# Redesigning a minibinder for a Bacillota phosphoesterase

The target is a phosphoesterase from Bacillota.

Target sequence: MGATYGVVLVSDSHGDEKALQKLLSRIAEMERRPDAIFHMGDFVTDGRYLEEESGIPVVSVRGNCDLWAAEEPEDRLLNINGCRVFLTHGHRYRVKAGYLQLTLAAQEREARVCCFGHTHRADCFVDGGCLFLNPGSLLSPRQGNPGYLLLMVDREGNPSADFYEI

Starting binder: MSEKRRKYFRLRNREDGSSYLVILYEEDGVEYLKVKPASSVPIKRKAAREAAEEVASVLGFEEVELVSSDDDDNGEHLYRVRRKGEASR

Predicted structure:
């Protein structure tokens, strides 16, 4: 039985150092230091930058623009306090055309949370017993302002997520 | 300097293809789920309850209590939700 786990979810930062620095500033202001940063791709190297600058572990998946980041997988399935969390950029599941393929992939993995990106559209929805989370683009979201999601998974494996602007 | 925003959840209605907006928010220390249509199709009380219960289950809420329900027009359905270990009546 673990402690409550806190994760900053970001995606589609596309190498913009100014946006990354704003995020780092917001993280430094947090009352509770996050246990990890999940970066859903485009670009994986932005996640490495965040890890170097913050000291917070970063977990990444490759986006469609990360063709040469061979050491990072395209998909991940994690277990956080018993909560199965599926990470993907989403391009392989055609998330710009709809969510059917993504929801089926999450169901196959018995995921309770699915974190994705690619659409540049922040979104938070439930389908088939799974919570789907997209932080949008840290640089150029299609709607609203750039931001991140804070995912909390409590000691019993129950997730919650909140959106914050940078 | 970041401001916390209300959590928003959207469910796809698998029976007719319409969608609902489920909004989790807190007011005076009490958490609520508000269910409202995200299309021109009104959401019926039974479907609203099911949507609220699905979201509550995924998020780990233990109780879902009806506060108000309006089936007409752009009517909203409001539920109070509680986590394990919170006071109940």
């Amino acid at each position: 039985m673990g402690a409550t786990y806190g994760v900053v979810l970001v995606s589609d930062s596309h190498g913009d150092e100014k946006a990354l620095q704003k995020l780092l500033s917001r993280i430094a202001e947090m009352e509770r230091r996050p246990d990890a940063i999940f970066h859903m791709g485009d670009f994986v190297t932005d996640g490495r930058y965040l890890e170097e600058e913050s000291g917070i572990p970063v977990v990444s998946v490759r986006g469609n623009c990360d063709l040469w980041a061979a050491e990072e997988p395209e998909d991940r399935l994690l277990n956080i306090n018993g909560c199965r969390v599926f990470l993907t950029h989403g391009h392989r599941y055609r998330v710009k055309a709809g969510y059917l393929q993504l929801t089926l992939a999450a169901q196959e993995r018995e995921a309770r949370v699915c974190c994705f990106g690619h659409t540049h559209r922040a979104d938070c929805f439930v389908d088939g017993g799974c919570l789907f989370l997209n932080p949008g683009s840290l640089l150029s979201p299609r709607q609203g302002n750039p931001g991140y999601l804070l995912l909390m998974v409590d000691r019993e494996g129950n997730p919650s997520a909140d959106f914050y602007e940078i | 300097m970041s401001e916390k925003r209300r959590k928003y959840f959207r469910l796809r209605n698998r029976e007719d293809g319409s969608s609902y907006l489920v909004i989790l928010y807190e007011e005076d220390g009490v958490e609520y789920l508000k269910v409202k249509p995200a299309s021109s199709v009104p959401i019926k009380r039974k479907a609203a309850r099911e949507a609220a219960e699905e979201v509550a289950s995924v998020l780990g809420f233990e109780e879902v209590e009806l506060v108000s329900s309006d089936d007409d027009d752009n009517g909203e359905h409001l539920y109070r939700v509680r986590r394990k270990g919170e006071a109940s009546r």

Every structure and every verdict on binding here comes from a computed prediction of the interface, not from measurement.

## Round 1: K7R and L21I

The predicted grip of the K7R/L21I variant on the target neither tightens nor loosens. On the binder's first strand, K7 lies against target A161 and D162 and forms a salt bridge with D162. Arginine, also long and positive, does the same. Position 21, on the second strand, makes no lasting contact with either side chain. The starting design remains the parent sequence.

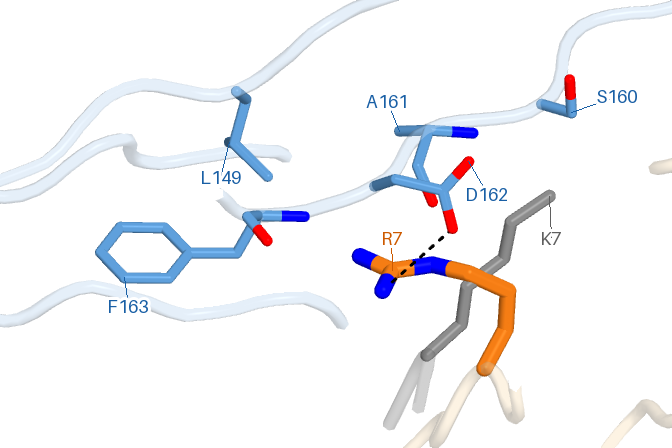
K7R near target S160, A161 and D162, with the old side chain in gray, the new one in orange and target residues in blue. In every panel, a dashed line is a polar contact in that particular model; a bond that most other predictions lack is treated as absent in the text.

## Round 2: R5A and L59M

Introducing R5A and L59M lowers the binder's predicted affinity. In the parent sequence, loop residue R5 brushes target D162 and F163, while L59, on the first helix, grazes target R112, L131, N158 and P159. The variant cannot be placed reliably on the target, and such light contacts do not explain why. Neither change is kept.

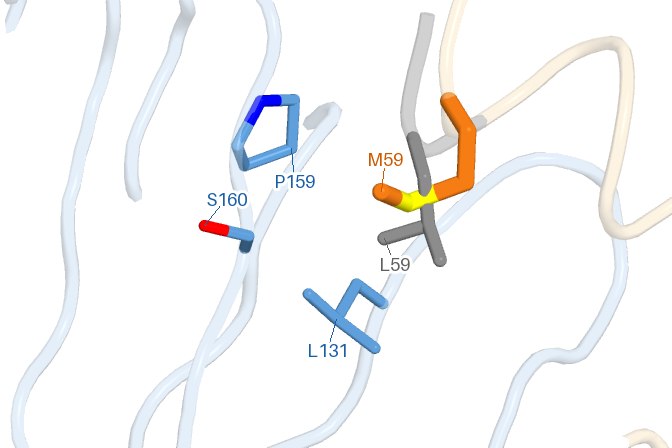
L59M beside target L131, P159 and S160.

## Round 3: K7R and D70N

The K7R and D70N substitutions are neutral with respect to predicted affinity. R7 keeps the salt bridge to target D162 and adds a hydrogen bond to S160, but no longer rests on A161. Binder L11 also slips off target V126. Position 70, on the fourth strand, has no stable contact before or after. The parent sequence stays.

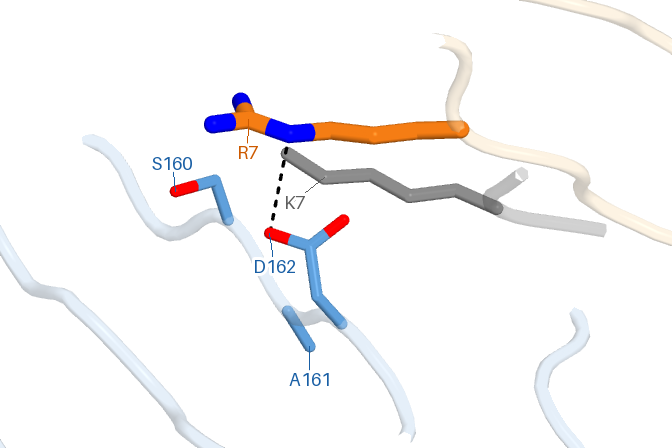
K7R with target S160, A161 and D162.

## Round 4: R10Q and L11F

The modelled grip of the R10Q/L11F variant loosens. On the first strand, R10 forms a salt bridge with target D123 and a backbone hydrogen bond with V126, the residue that binder L11 leans on. Glutamine removes the charge, and phenylalanine adds bulk. Either could be responsible, but the variant yields no trustworthy pose to inspect. Both changes are dropped.

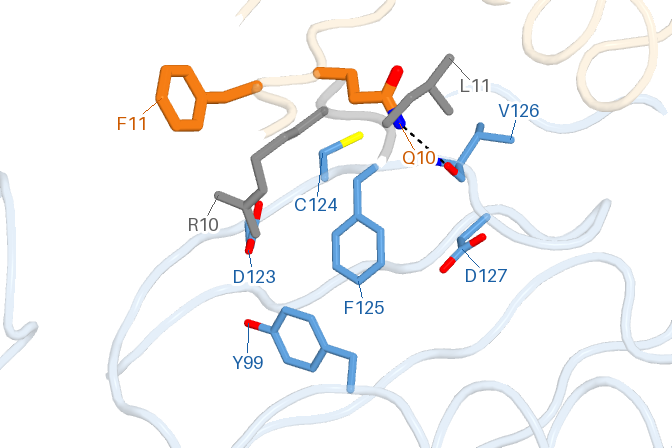
R10Q and L11F near target D123, C124, F125 and V126.

## Round 5: R5H and D73V

Introducing R5H and D73V raises predicted affinity. Neither new loop residue holds a steady contact, and R5's light touch on target D162 and F163 disappears. Elsewhere, binder R10 settles against target F125, while binder V58 leaves target V126. These small shifts do not clearly account for the gain. This variant becomes the parent sequence.

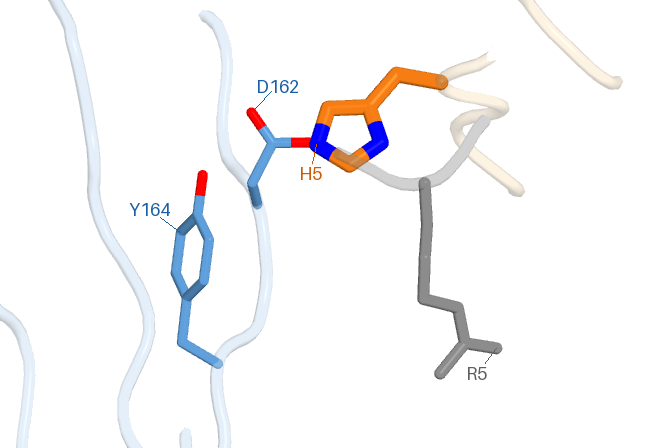
R5H near target D162 and Y164, with the old binder laid onto the new pose.

## Round 6: E54K and L59Y

The E54K and L59Y substitutions sharply reduce predicted affinity. On the first helix, E54 rests on target V126 and hydrogen-bonds to the backbone of the G128–G129 loop. Lysine reverses its charge and cannot accept hydrogen bonds. Tyrosine puts a large ring where L59 only skims target R112, N158 and P159. With no dependable pose, the two effects cannot be separated, and the parent sequence stands.

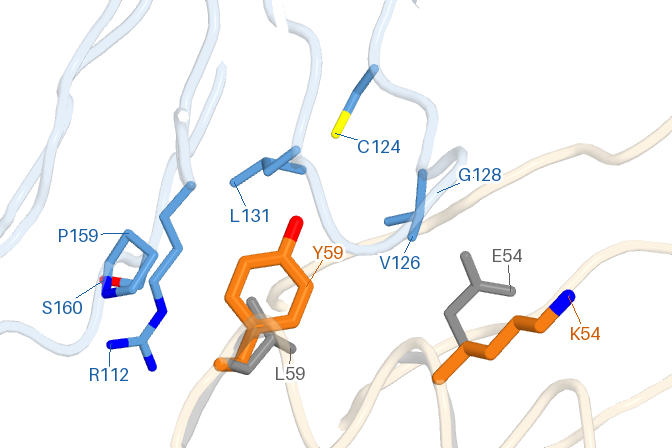
E54K and L59Y near target R112, V126, G128 and P159, with the variant laid onto the earlier design's pose.

## Round 7: L59Y and K84E

The computed grip of the L59Y/K84E variant loosens greatly. Loop residue K84, which pairs with target E156 in the starting design, has no steady contact in the parent sequence. Again no reliable pose emerges. All three variants that replace L59 fare worse, suggesting that this spot suits leucine better than methionine or tyrosine, though each carries a second change. The variant is set aside.

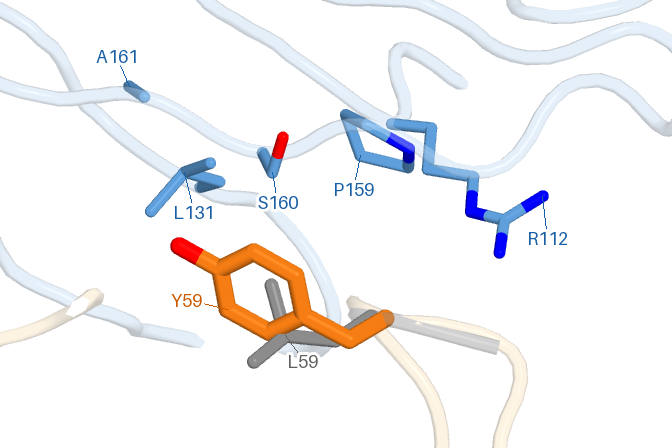
L59Y near target R112, L131 and P159, with the variant laid onto the earlier design's pose.

## Round 8: K7S and F9Y

Introducing K7S and F9Y raises the binder's modelled affinity. Serine trades K7's salt bridge with target D162 for a hydrogen bond to the same residue, so a positive charge seems dispensable here. F9 sits on target C124, V126 and L131. Tyrosine keeps C124 and L131 and gains a hydrogen bond to the backbone of target A161, plausibly anchoring the ring through its hydroxyl.

On the helix, binder V58 regains target V126, and binder E54 loses its bond to target G129. The credit cannot be divided between the two changes, and both enter the parent sequence.

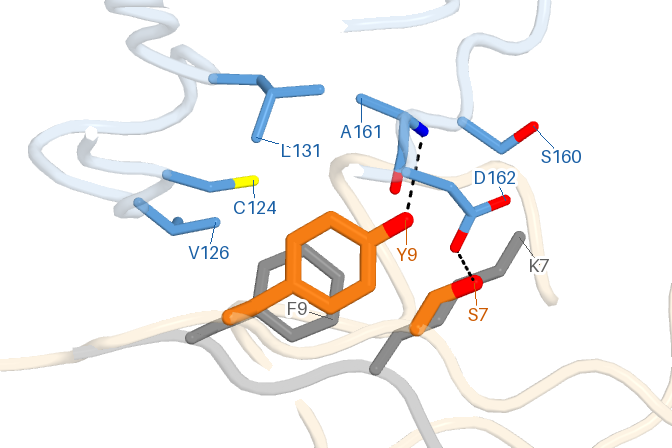
F9Y and K7S with target C124, L131, A161 and D162.

## Round 9: L11T and E31T

The L11T and E31T substitutions enhance predicted affinity. L11 offers target V126 only a nonpolar contact, whereas T11 hydrogen-bonds to its backbone. Threonine favors strands, and its short, polar side chain suits a position close to the target's main chain. Position 31, on the third strand, has no lasting contact either way, so T11 is the likelier contributor, although it is not tested alone. Both are carried forward.

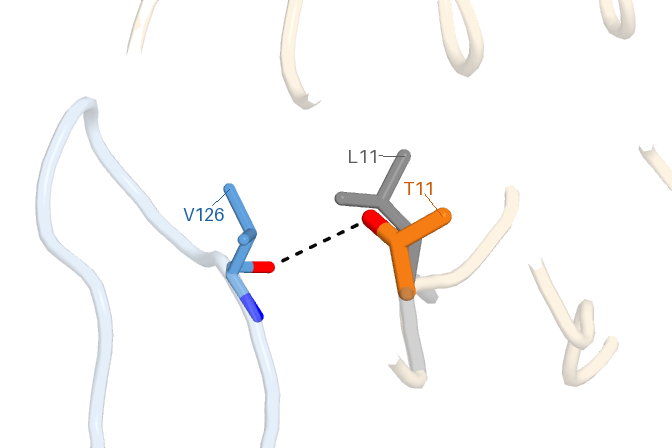
L11T beside target V126.

## Round 10: R10Q and R14L

The predicted grip of the R10Q/R14L variant loosens markedly. By now R10 makes backbone hydrogen bonds with target C124 and V126, lies against F125 and forms its salt bridge with D123. Q10 preserves everything except the salt bridge. In the following loop, position 14 merely shifts from grazing target G128 to grazing D127.

Binder T11 loses its hydrogen bond, and binder H5, which reaches target D162 in the current parent sequence, stops resting on it. New contacts from binder R12 to target Y99 and F125 apparently do not compensate. The changes are discarded.

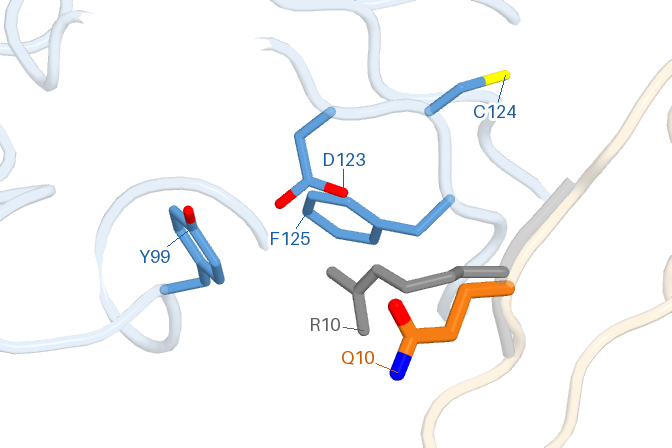
R10Q among target Y99, D123, C124 and F125.

## Round 11: H5Y and R10H

Introducing H5Y and R10H greatly lowers predicted affinity. H5 both touches and hydrogen-bonds to target D162, but the larger tyrosine makes no stable contact. H10 retains the backbone pairing and target F125, yet offers target D123 only a hydrogen bond. Histidine is shorter than arginine and mostly uncharged, so the variant probably weakens its hold on both aspartates. The parent sequence is unchanged.

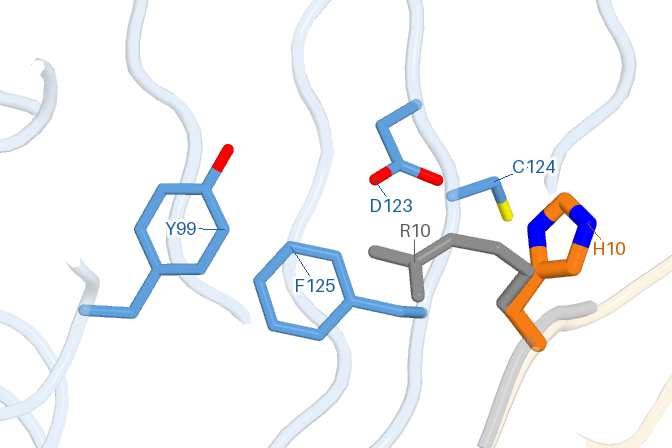
R10H among target Y99, D123, C124 and F125.

## Round 12: H5A and Y9F

The H5A and Y9F substitutions strongly reduce computed affinity. Alanine loses H5's contacts with target D162. F9 still covers target C124 and L131, but without a hydroxyl it loses the bond to the A161 backbone. Two hydrogen bonds vanish while the ring's packing survives, which suggests that these polar links matter, without showing which matters more. Neither change is retained.

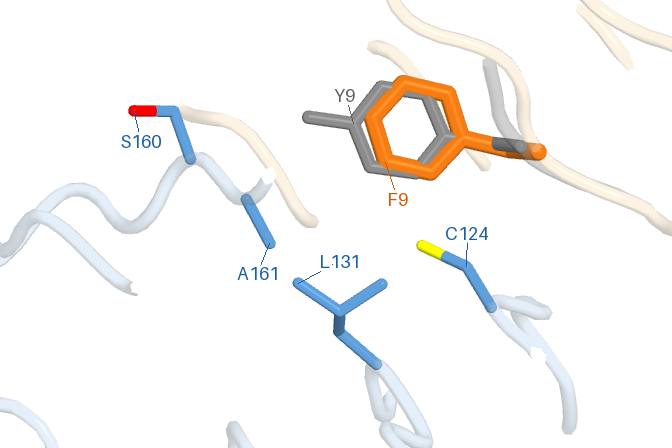
Y9F with target C124, L131, S160 and A161.

## Round 13: R10E and R14H

The modelled grip of the R10E/R14H variant loosens. E10 keeps the backbone pairing and target F125, but places a negative charge beside target D123, and binder T11 loses its hydrogen bond. Meanwhile, H14 lies against target L100, T103 and D127 and hydrogen-bonds to D127. Binder R12 takes over the salt bridge with target D123 and also engages F125 and the V126 backbone. These additions may explain why reversing the charge costs less than the changes in rounds 10 and 11. The parent sequence still leads.

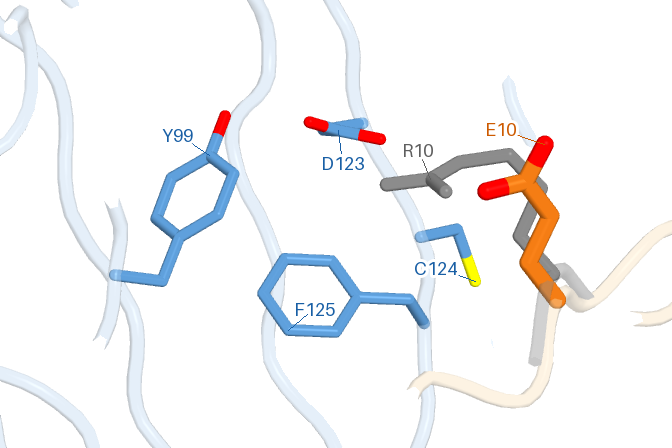
R10E among target Y99, D123, C124 and F125.

## Round 14: R10V and R83A

Introducing R10V and R83A lowers predicted affinity by a wide margin. Valine suits a strand but cannot form R10's salt bridge with target D123. Loop residue R83 only brushes target D154 and N158, making position 10 the stronger suspect, though there is no reliable pose to confirm it. Both changes are dropped.

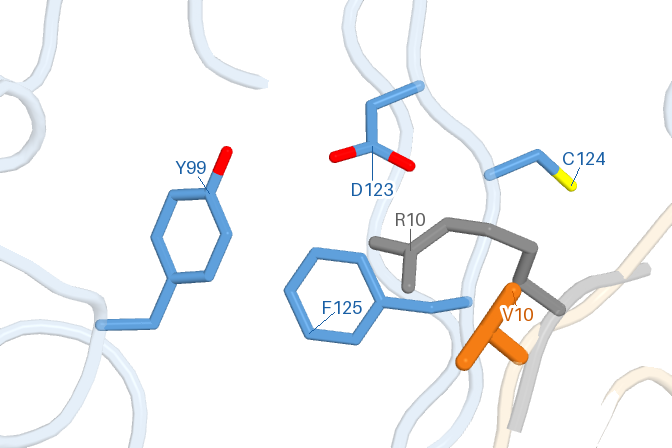
R10V near target Y99, D123, C124 and F125.

## Round 15: Y8E and R10N

The Y8E and R10N substitutions reduce predicted affinity. Position 8, on the first strand, just grazes target C124 with either side chain. N10 keeps the backbone pairing and target F125, but replaces the D123 salt bridge with a hydrogen bond. Binder H5 and S7 also both let go of target D162. Weaker links to the two aspartates are again a plausible cause, and the parent sequence stays.

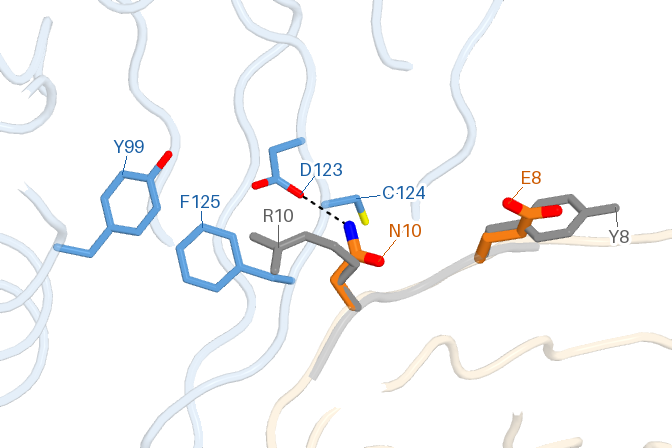
R10N and Y8E near target Y99, D123, C124 and F125.

## The resulting design

The best design comes from round 9 and carries R5H, K7S, F9Y, L11T, E31T and D73V. Its modelled interface is confident, and it is predicted to bind far better than the starting design.

Final binder: MSEKHRSYYRTRNREDGSSYLVILYEEDGVTYLKVKPASSVPIKRKAAREAAEEVASVLGFEEVELVSSDDDVNGEHLYRVRRKGEASR

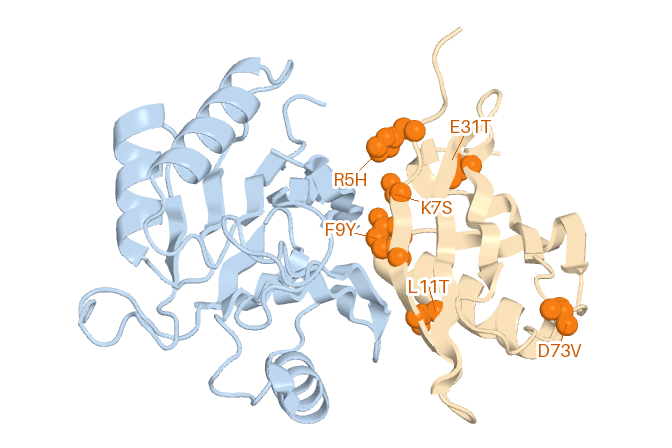
The whole final complex, with the target in pale blue, the binder in pale orange and side chains that differ from the start as orange spheres.

## What this target wants from a binder

The predictions favor a binder strand that pairs with the target backbone at C124 and V126. Position 10 does best as arginine, which lies against target F125 and forms a salt bridge with D123. Every replacement tried fares worse, even when the backbone pairing survives, although each comes with a second change.

Around it, the models favor well-placed hydrogen bonds: histidine at 5 and serine at 7 for target D162, and threonine at 11 for the target V126 backbone. Tyrosine at 9 both covers target C124 and L131 and bonds to the A161 backbone.

The binder's helix supplies the other face. E54, V55 and V58 gather on target V126, and V58 also touches G129 and L131 and makes a backbone hydrogen bond to R112. E54 bonds to the target G128 backbone, despite sitting near the like charge of D127.

With the caution that all changes come in pairs, the predictions argue against replacing R10, losing the hydrogen bonds from positions 5 and 9, and putting lysine at 54 or methionine or tyrosine at 59.